# Substitutions in a minibinder against 7,8-dihydroneopterin aldolase

The target was 7,8-dihydroneopterin aldolase from Actinomycetota.

Target sequence: MTIELKSLVLFGHHGYLEEERRLGQRFLVDLWVDVDDDATSSDDIDETVDYRHLAGLVREVFAGPERLLLEGLAGEVVDRILERFAAVERVRVRVRKPDVVLDPPVEHAAVIVERARTA

Starting binder: VSKEEILAKYRKAMERLNRGHAREVERLLEEEKRLGGSPEVAARVDKKIDKVHRRYSRLNRRLLRELERALQ

All structures, and all verdicts on whether a change helped binding, were computed rather than measured.

## 1. M14S

Met14, in the binder's first helix, lay against target Phe11. After M14S, the binder was predicted to bind more loosely, so the starting design remained the incumbent, the best design so far. The variant could not be placed reliably on the target. Serine was probably too small and polar to cover the aromatic ring.

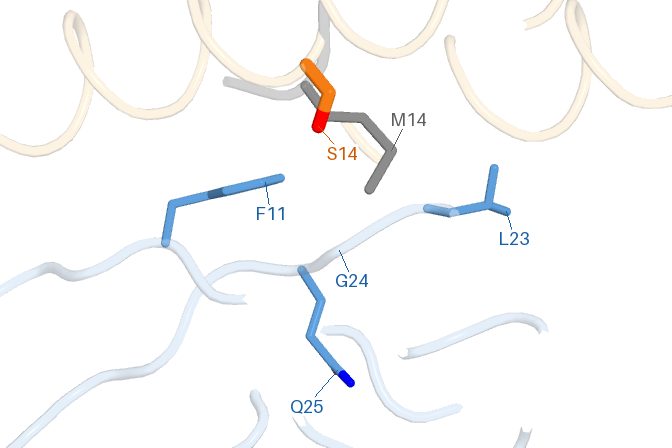
M14S near target Phe11 and Leu23, with the old side chain in gray, the new one in orange and target residues in blue. Throughout, dashed lines are the polar contacts of just the one model drawn; the text follows the consensus of the predictions, so the two can differ.

## 2. E32K and S57N

Binder Glu32 formed a salt bridge with target Lys6, while Ser57, in the binder's second helix, hydrogen-bonded to target Arg26. Following E32K and S57N, the binder was expected to hold the target far less tightly, and both were discarded. No dependable model of the complex emerged. The charge reversal plausibly turned attraction to Lys6 into repulsion, but its effect could not be separated from that of S57N.

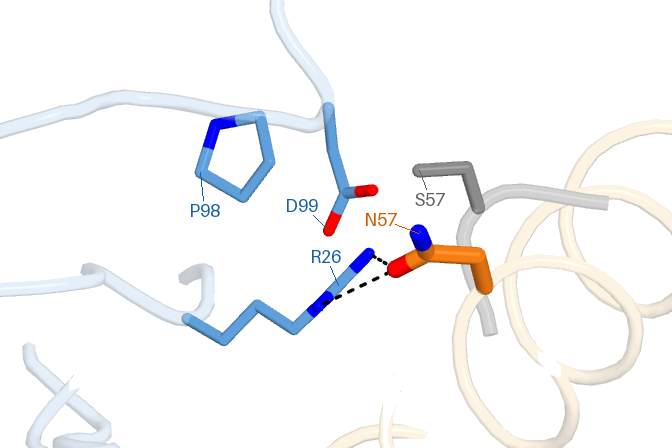
S57N beside target Arg26, Pro98 and Asp99.

## 3. N18Y and H21S

Binder Asn18 touched target Phe11, and binder His21 rested against target Val9 and Arg26, hydrogen-bonding to the latter. The prediction flagged N18Y with H21S as probably looser than the incumbent, which stayed. The variant's position on the target was uncertain. Added bulk at 18, loss of the ring at 21, or both may have spoiled the fit against the target's strands.

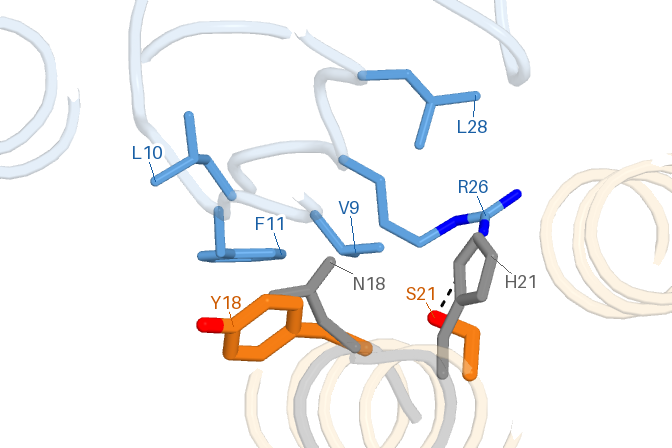
N18Y and H21S with target Val9, Phe11 and Arg26.

## 4. L7Y

Leu7, early in the binder's first helix, contacted Leu23 in a target helix. The complex bearing L7Y was predicted to be tighter, and this variant became the incumbent. The tyrosine leaned on target Arg22. Its longer, flat side chain may have offered the arginine a surface that leucine could not.

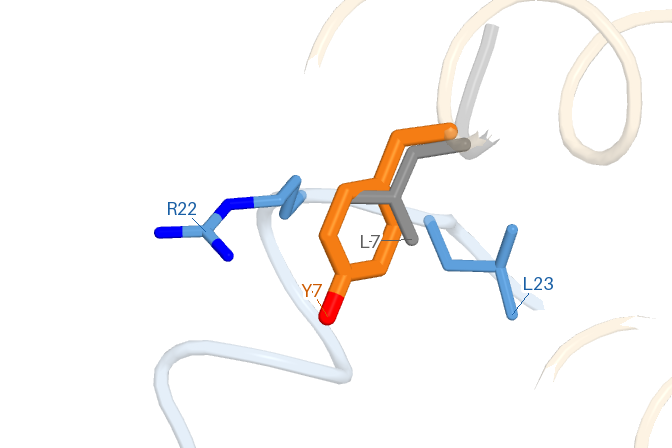
L7Y beside target Arg22 and Leu23.

## 5. D46E

Asp46, in the binder's second helix, made a salt bridge with target Lys6. After D46E, predicted binding was far looser, so aspartate stayed. The variant had no trustworthy bound arrangement. Since the charge was preserved, the extra methylene was the likely problem: a salt bridge depends on where the carboxylate sits.

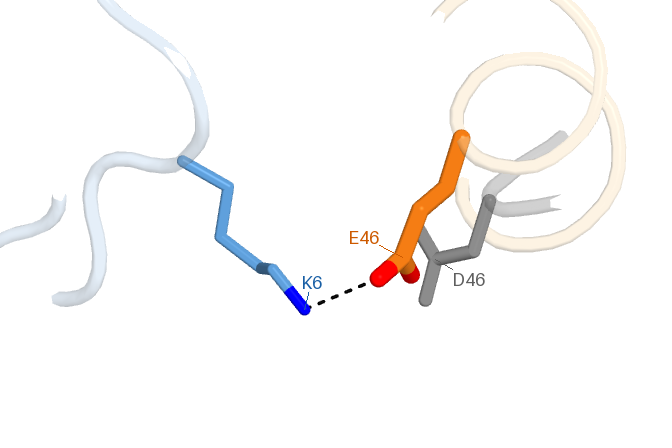
D46E and target Lys6.

## 6. Y56E

Tyr56, in the binder's second helix, only grazed target Arg26. Following Y56E, the binder was expected to bind less tightly, and the substitution was dropped. Glutamate also just brushed Arg26, while binder Asp46 gained packing against target Lys6 and binder Ser57 a hydrogen bond to target Asp99. These contacts did not explain the decline.

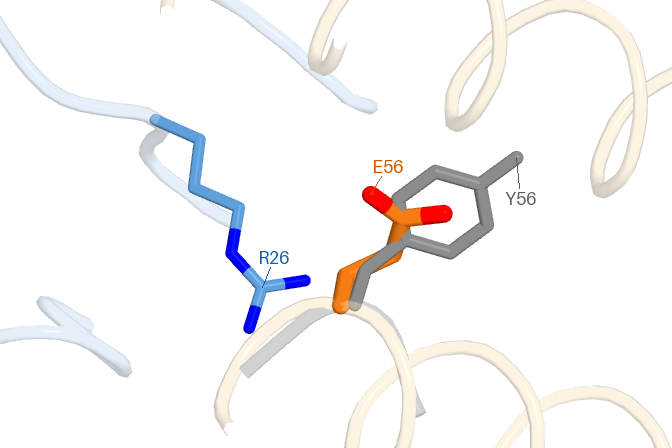
Y56E next to target Arg26.

## 7. N18E

Binder Asn18 sat against target Phe11. N18E was flagged as probably looser in the prediction, leaving the incumbent in place. Glutamate reached target Leu10 and Arg26 as well as Phe11, but binder His53 lost a backbone hydrogen bond with Arg26. The longer side chain may have nudged the binder out of position despite touching more of the target.

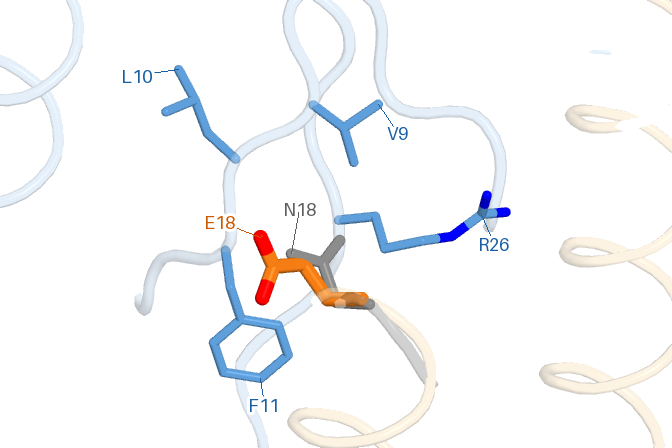
N18E among target Leu10, Phe11 and Arg26.

## 8. L29I

Leu29, in the binder's first helix, lay along target Lys6. The complex with L29I was modelled as looser than the incumbent's, so leucine was retained. Isoleucine touched the same lysine, leaving no clear explanation in the contacts. Its branching near the backbone may have suited the helix less well.

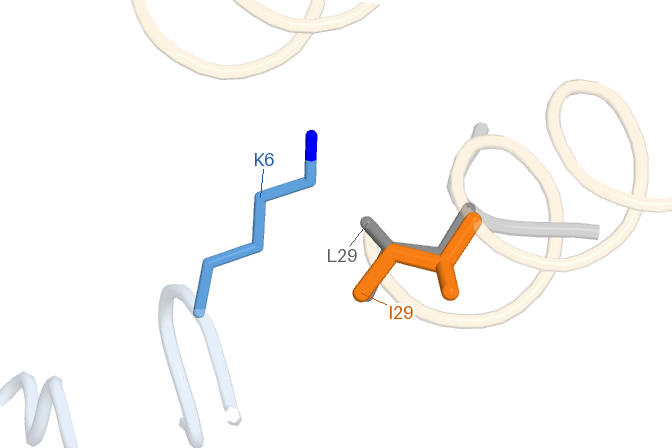
L29I beside target Lys6.

## 9. R54K

Arg54, in the binder's second helix, had only marginal contact with target Glu107. After R54K, the binder was predicted to bind about as before, and the incumbent stood. Lysine kept both the positive charge and the faint contact, which probably explained why the exchange mattered little.

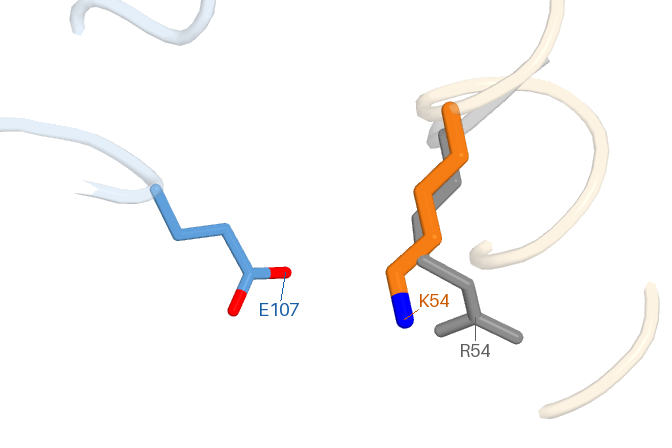
R54K near target Glu107.

## 10. R61K

Binder Arg61, further along that helix, made no lasting contact with the target. Following R61K, the binder was expected to bind about as tightly as the incumbent, which was kept. Lysine found no steady partner either, consistent with a position contributing little to the interface.

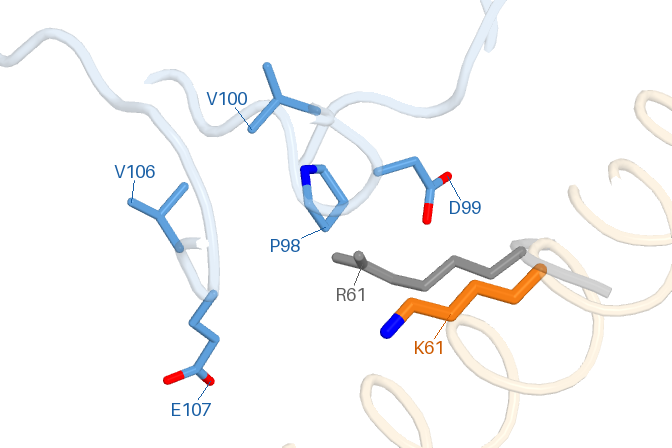
R61K with target Pro98, Asp99 and Glu107.

## 11. M14L and E68R

In the incumbent, binder Met14 touched target Phe11 and Leu23, whereas Glu68, near the binder's C-terminus, had no steady target partner. The prediction flagged M14L with E68R as far tighter, and both were carried forward.

Binder Leu14 kept the same partners, binder Arg68 made no lasting contact, and binder Asn60 gained a hydrogen bond to target Asp99. Leucine may have filled the hydrophobic patch with less flexibility to lose, while arginine may have altered the helix's stability or the binder's overall electrostatics. Neither substitution was tested alone, so the gain belonged to the pair.

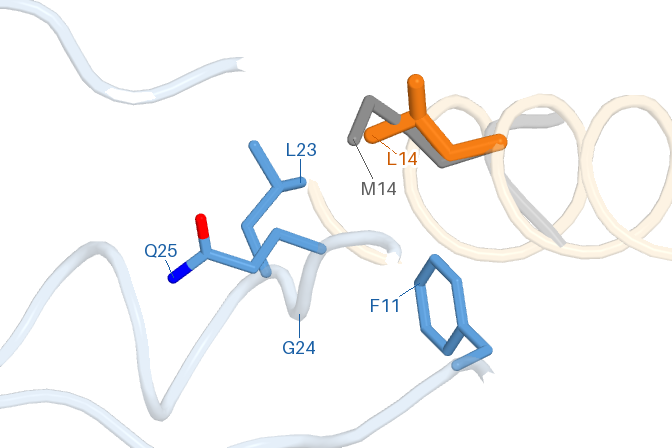
M14L beside target Phe11 and Leu23.

## 12. Y56R

Binder Tyr56 still made only glancing contact with target Arg26. The complex bearing Y56R was predicted to be far looser, and tyrosine stayed. No reliable placement was found for the variant. Repulsion from Arg26 was possible, but glutamate had also fared poorly here, suggesting that the uncharged aromatic ring itself mattered.

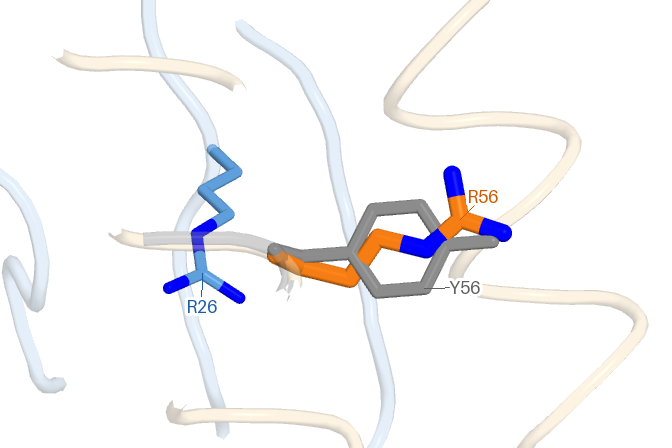
Y56R near target Arg26.

## 13. N18Y

Binder Asn18, against target Phe11, was now changed to tyrosine with binder His21 left intact. After N18Y, computed binding was looser, so the incumbent remained. The ring spread over target Val9, Leu10 and Phe11. As with glutamate, broader contact brought no benefit, suggesting a site better suited to a compact side chain.

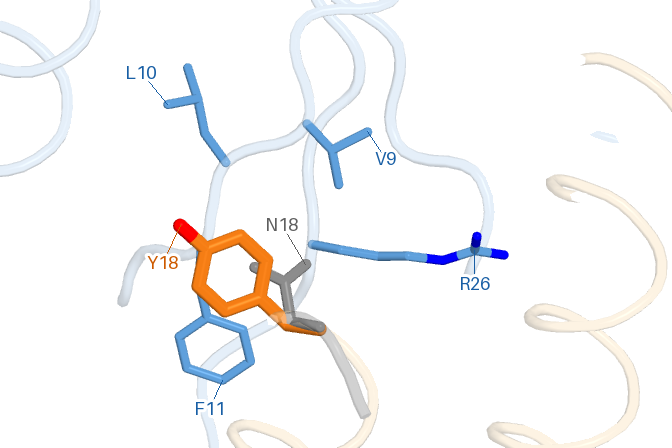
N18Y with target Val9, Leu10 and Phe11.

## 14. N18W and H21Q

Binder Asn18 met target Phe11, while binder His21 contacted target Val9 and hydrogen-bonded to target Arg26. Following N18W and H21Q, the binder was expected to bind far less tightly, and neither was kept.

Tryptophan covered target Val9, Leu10 and Phe11 and hydrogen-bonded to the Val9 backbone, while glutamine preserved histidine's contacts. Elsewhere, binder Ala22 lost touch with Val9, binder His53 lost its backbone hydrogen bond with Arg26, and binder Asn60 lost its bond to target Asp99. The bulky indole may have wedged the surfaces apart, although H21Q could also have contributed.

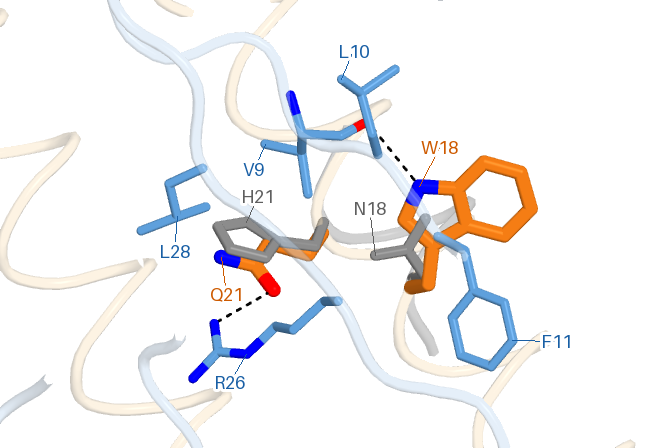
N18W and H21Q among target Val9, Leu10, Phe11 and Arg26.

## 15. L67F

Leu67, late in the binder's second helix, rested on target Leu23. The complex with L67F was modelled as tighter, making this variant the incumbent. Phenylalanine kept that contact and extended to Glu19 in the same target helix. Fuller coverage of that helix probably outweighed the loss of the hydrogen bond between binder Asn60 and target Asp99.

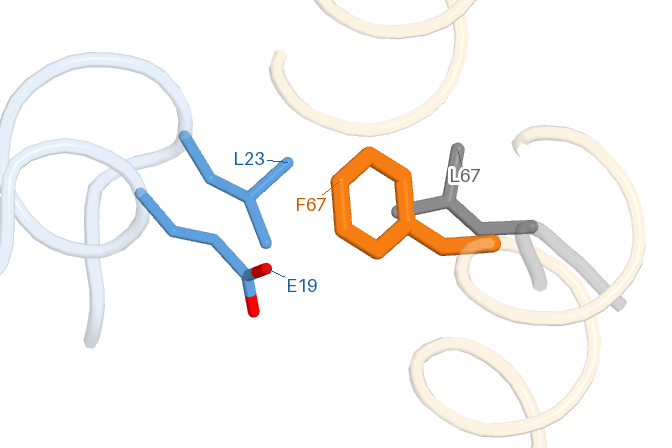
L67F beside target Glu19 and Leu23.

## 16. N18L and H53M

In this incumbent, binder Asn18 touched target Phe11 and hydrogen-bonded to the backbone of target Leu10. Binder His53 hydrogen-bonded to target Ser7, made a backbone hydrogen bond with target Arg26 and lay against target Leu28. N18L with H53M was flagged as far looser in the prediction, and the pair was rejected.

Leucine contacted target Val9, Leu10, Phe11 and Arg26 but lacked the bond to Leu10. Methionine kept the Arg26 and Leu28 interactions but not the bond to Ser7. Binder Arg11 also parted from target His13, and binder Leu14 from Phe11. Losing polar anchors may have shifted the binder, though the cost could not be assigned to either substitution.

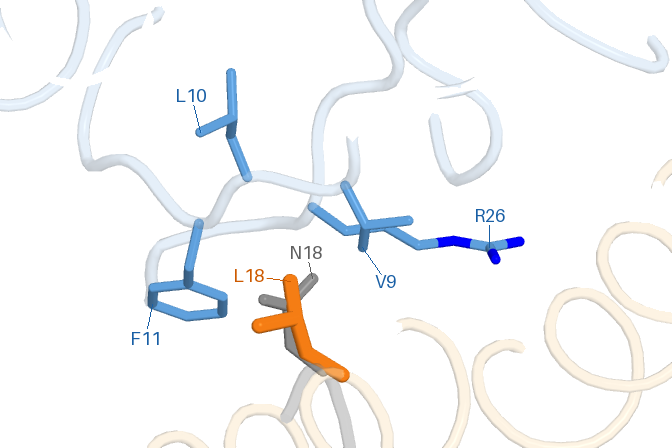
N18L with target Val9, Leu10, Phe11 and Arg26.

## 17. Y56R

Binder Tyr56, lightly touching target Arg26, was again replaced by arginine, now with Phe67 in the binder. After Y56R, predicted binding was far looser, and the incumbent stood.

Arginine skimmed target Arg26 and Asp99. Binder Ser57 and Arg61 gained hydrogen bonds to the backbone of target Pro98, and binder Asn60 bonded to Asp99. However, binder Asn18 lost its bond to target Leu10, and binder Leu29 left target Lys6. The binder may have tilted toward the target's Pro98 loop at the expense of its first helix.

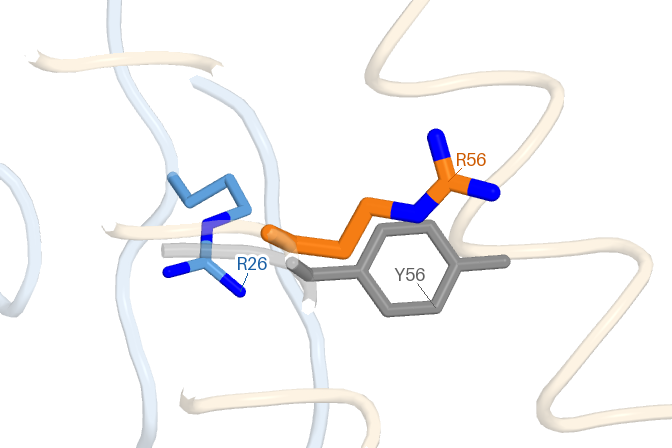
Y56R alongside target Arg26.

## 18. H53S and L64H

Binder His53 engaged target Ser7, Arg26 and Leu28, while binder Leu64 just brushed target Leu23 and Asp99. Following H53S and L64H, the binder was expected to bind about as tightly as the incumbent, and neither was adopted. Serine retained only the backbone hydrogen bond with Arg26, and the new histidine grazed Leu23. Either the side-chain contacts of His53 were dispensable, or L64H compensated in a way the contacts did not show.

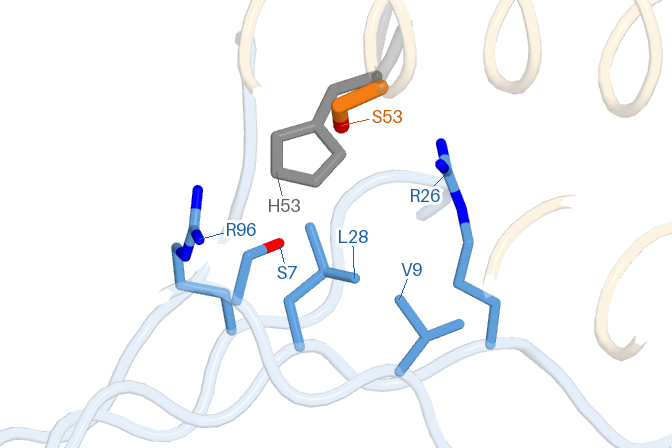
H53S near target Ser7, Arg26 and Leu28.

## 19. E4D

Glu4, near the binder's N-terminus, scarcely reached target Arg22. The prediction flagged E4D as probably indistinguishable from the incumbent, so glutamate stayed. Aspartate formed a salt bridge with Arg22, but binder Arg11 lost its hydrogen bond to that residue's backbone. The gain and the loss may have cancelled.

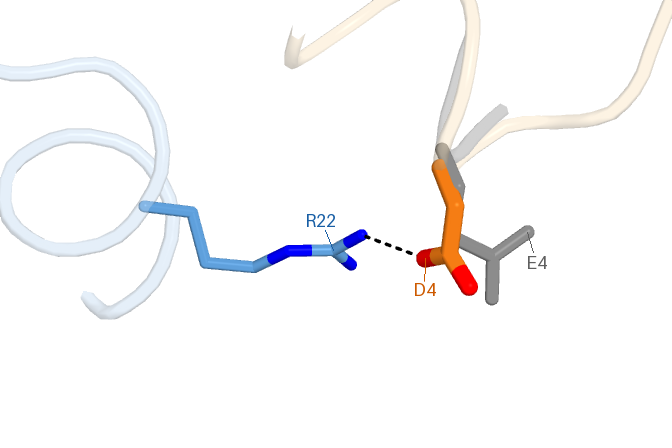
E4D beside target Arg22.

## The final design and what the target favored

The best design carried L7Y, M14L, L67F and E68R. It was predicted to bind far more tightly than the starting design, and its interface was modelled with confidence.

Final binder: VSKEEIYAKYRKALERLNRGHAREVERLLEEEKRLGGSPEVAARVDKKIDKVHRRYSRLNRRLLREFRRALQ

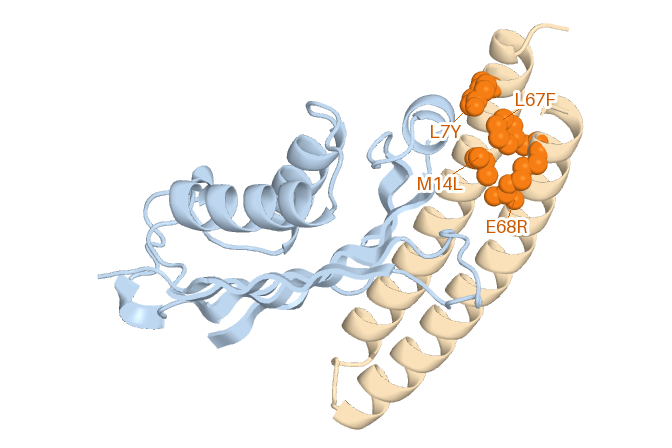
The final complex, with the target in pale blue, the binder in pale orange and side chains that differ from the start as orange spheres.

The predictions favored aromatic side chains at binder positions 7 and 67, against the target helix bearing Glu19, Arg22 and Leu23. They also favored a hydrophobic residue at binder position 14, against target Phe11 and Leu23, with leucine succeeding in company with binder Arg68.

Along the target's strands, the preference at binder position 18 was the compact, neutral asparagine, able to hydrogen-bond to the backbone of target Leu10. Binder His21 and Ser57 supplied hydrogen bonds to target Arg26, although neither was changed alone. Around target Lys6, the favored binder residues were Asp46, Leu29 and probably the acidic Glu32.

The predictions argued against larger or nonpolar residues at binder position 18, serine at 14, either charge in place of Tyr56, and even the conservative substitutions D46E and L29I. Extra contacts alone were a poor guide, since several variants gained them while their predicted binding weakened.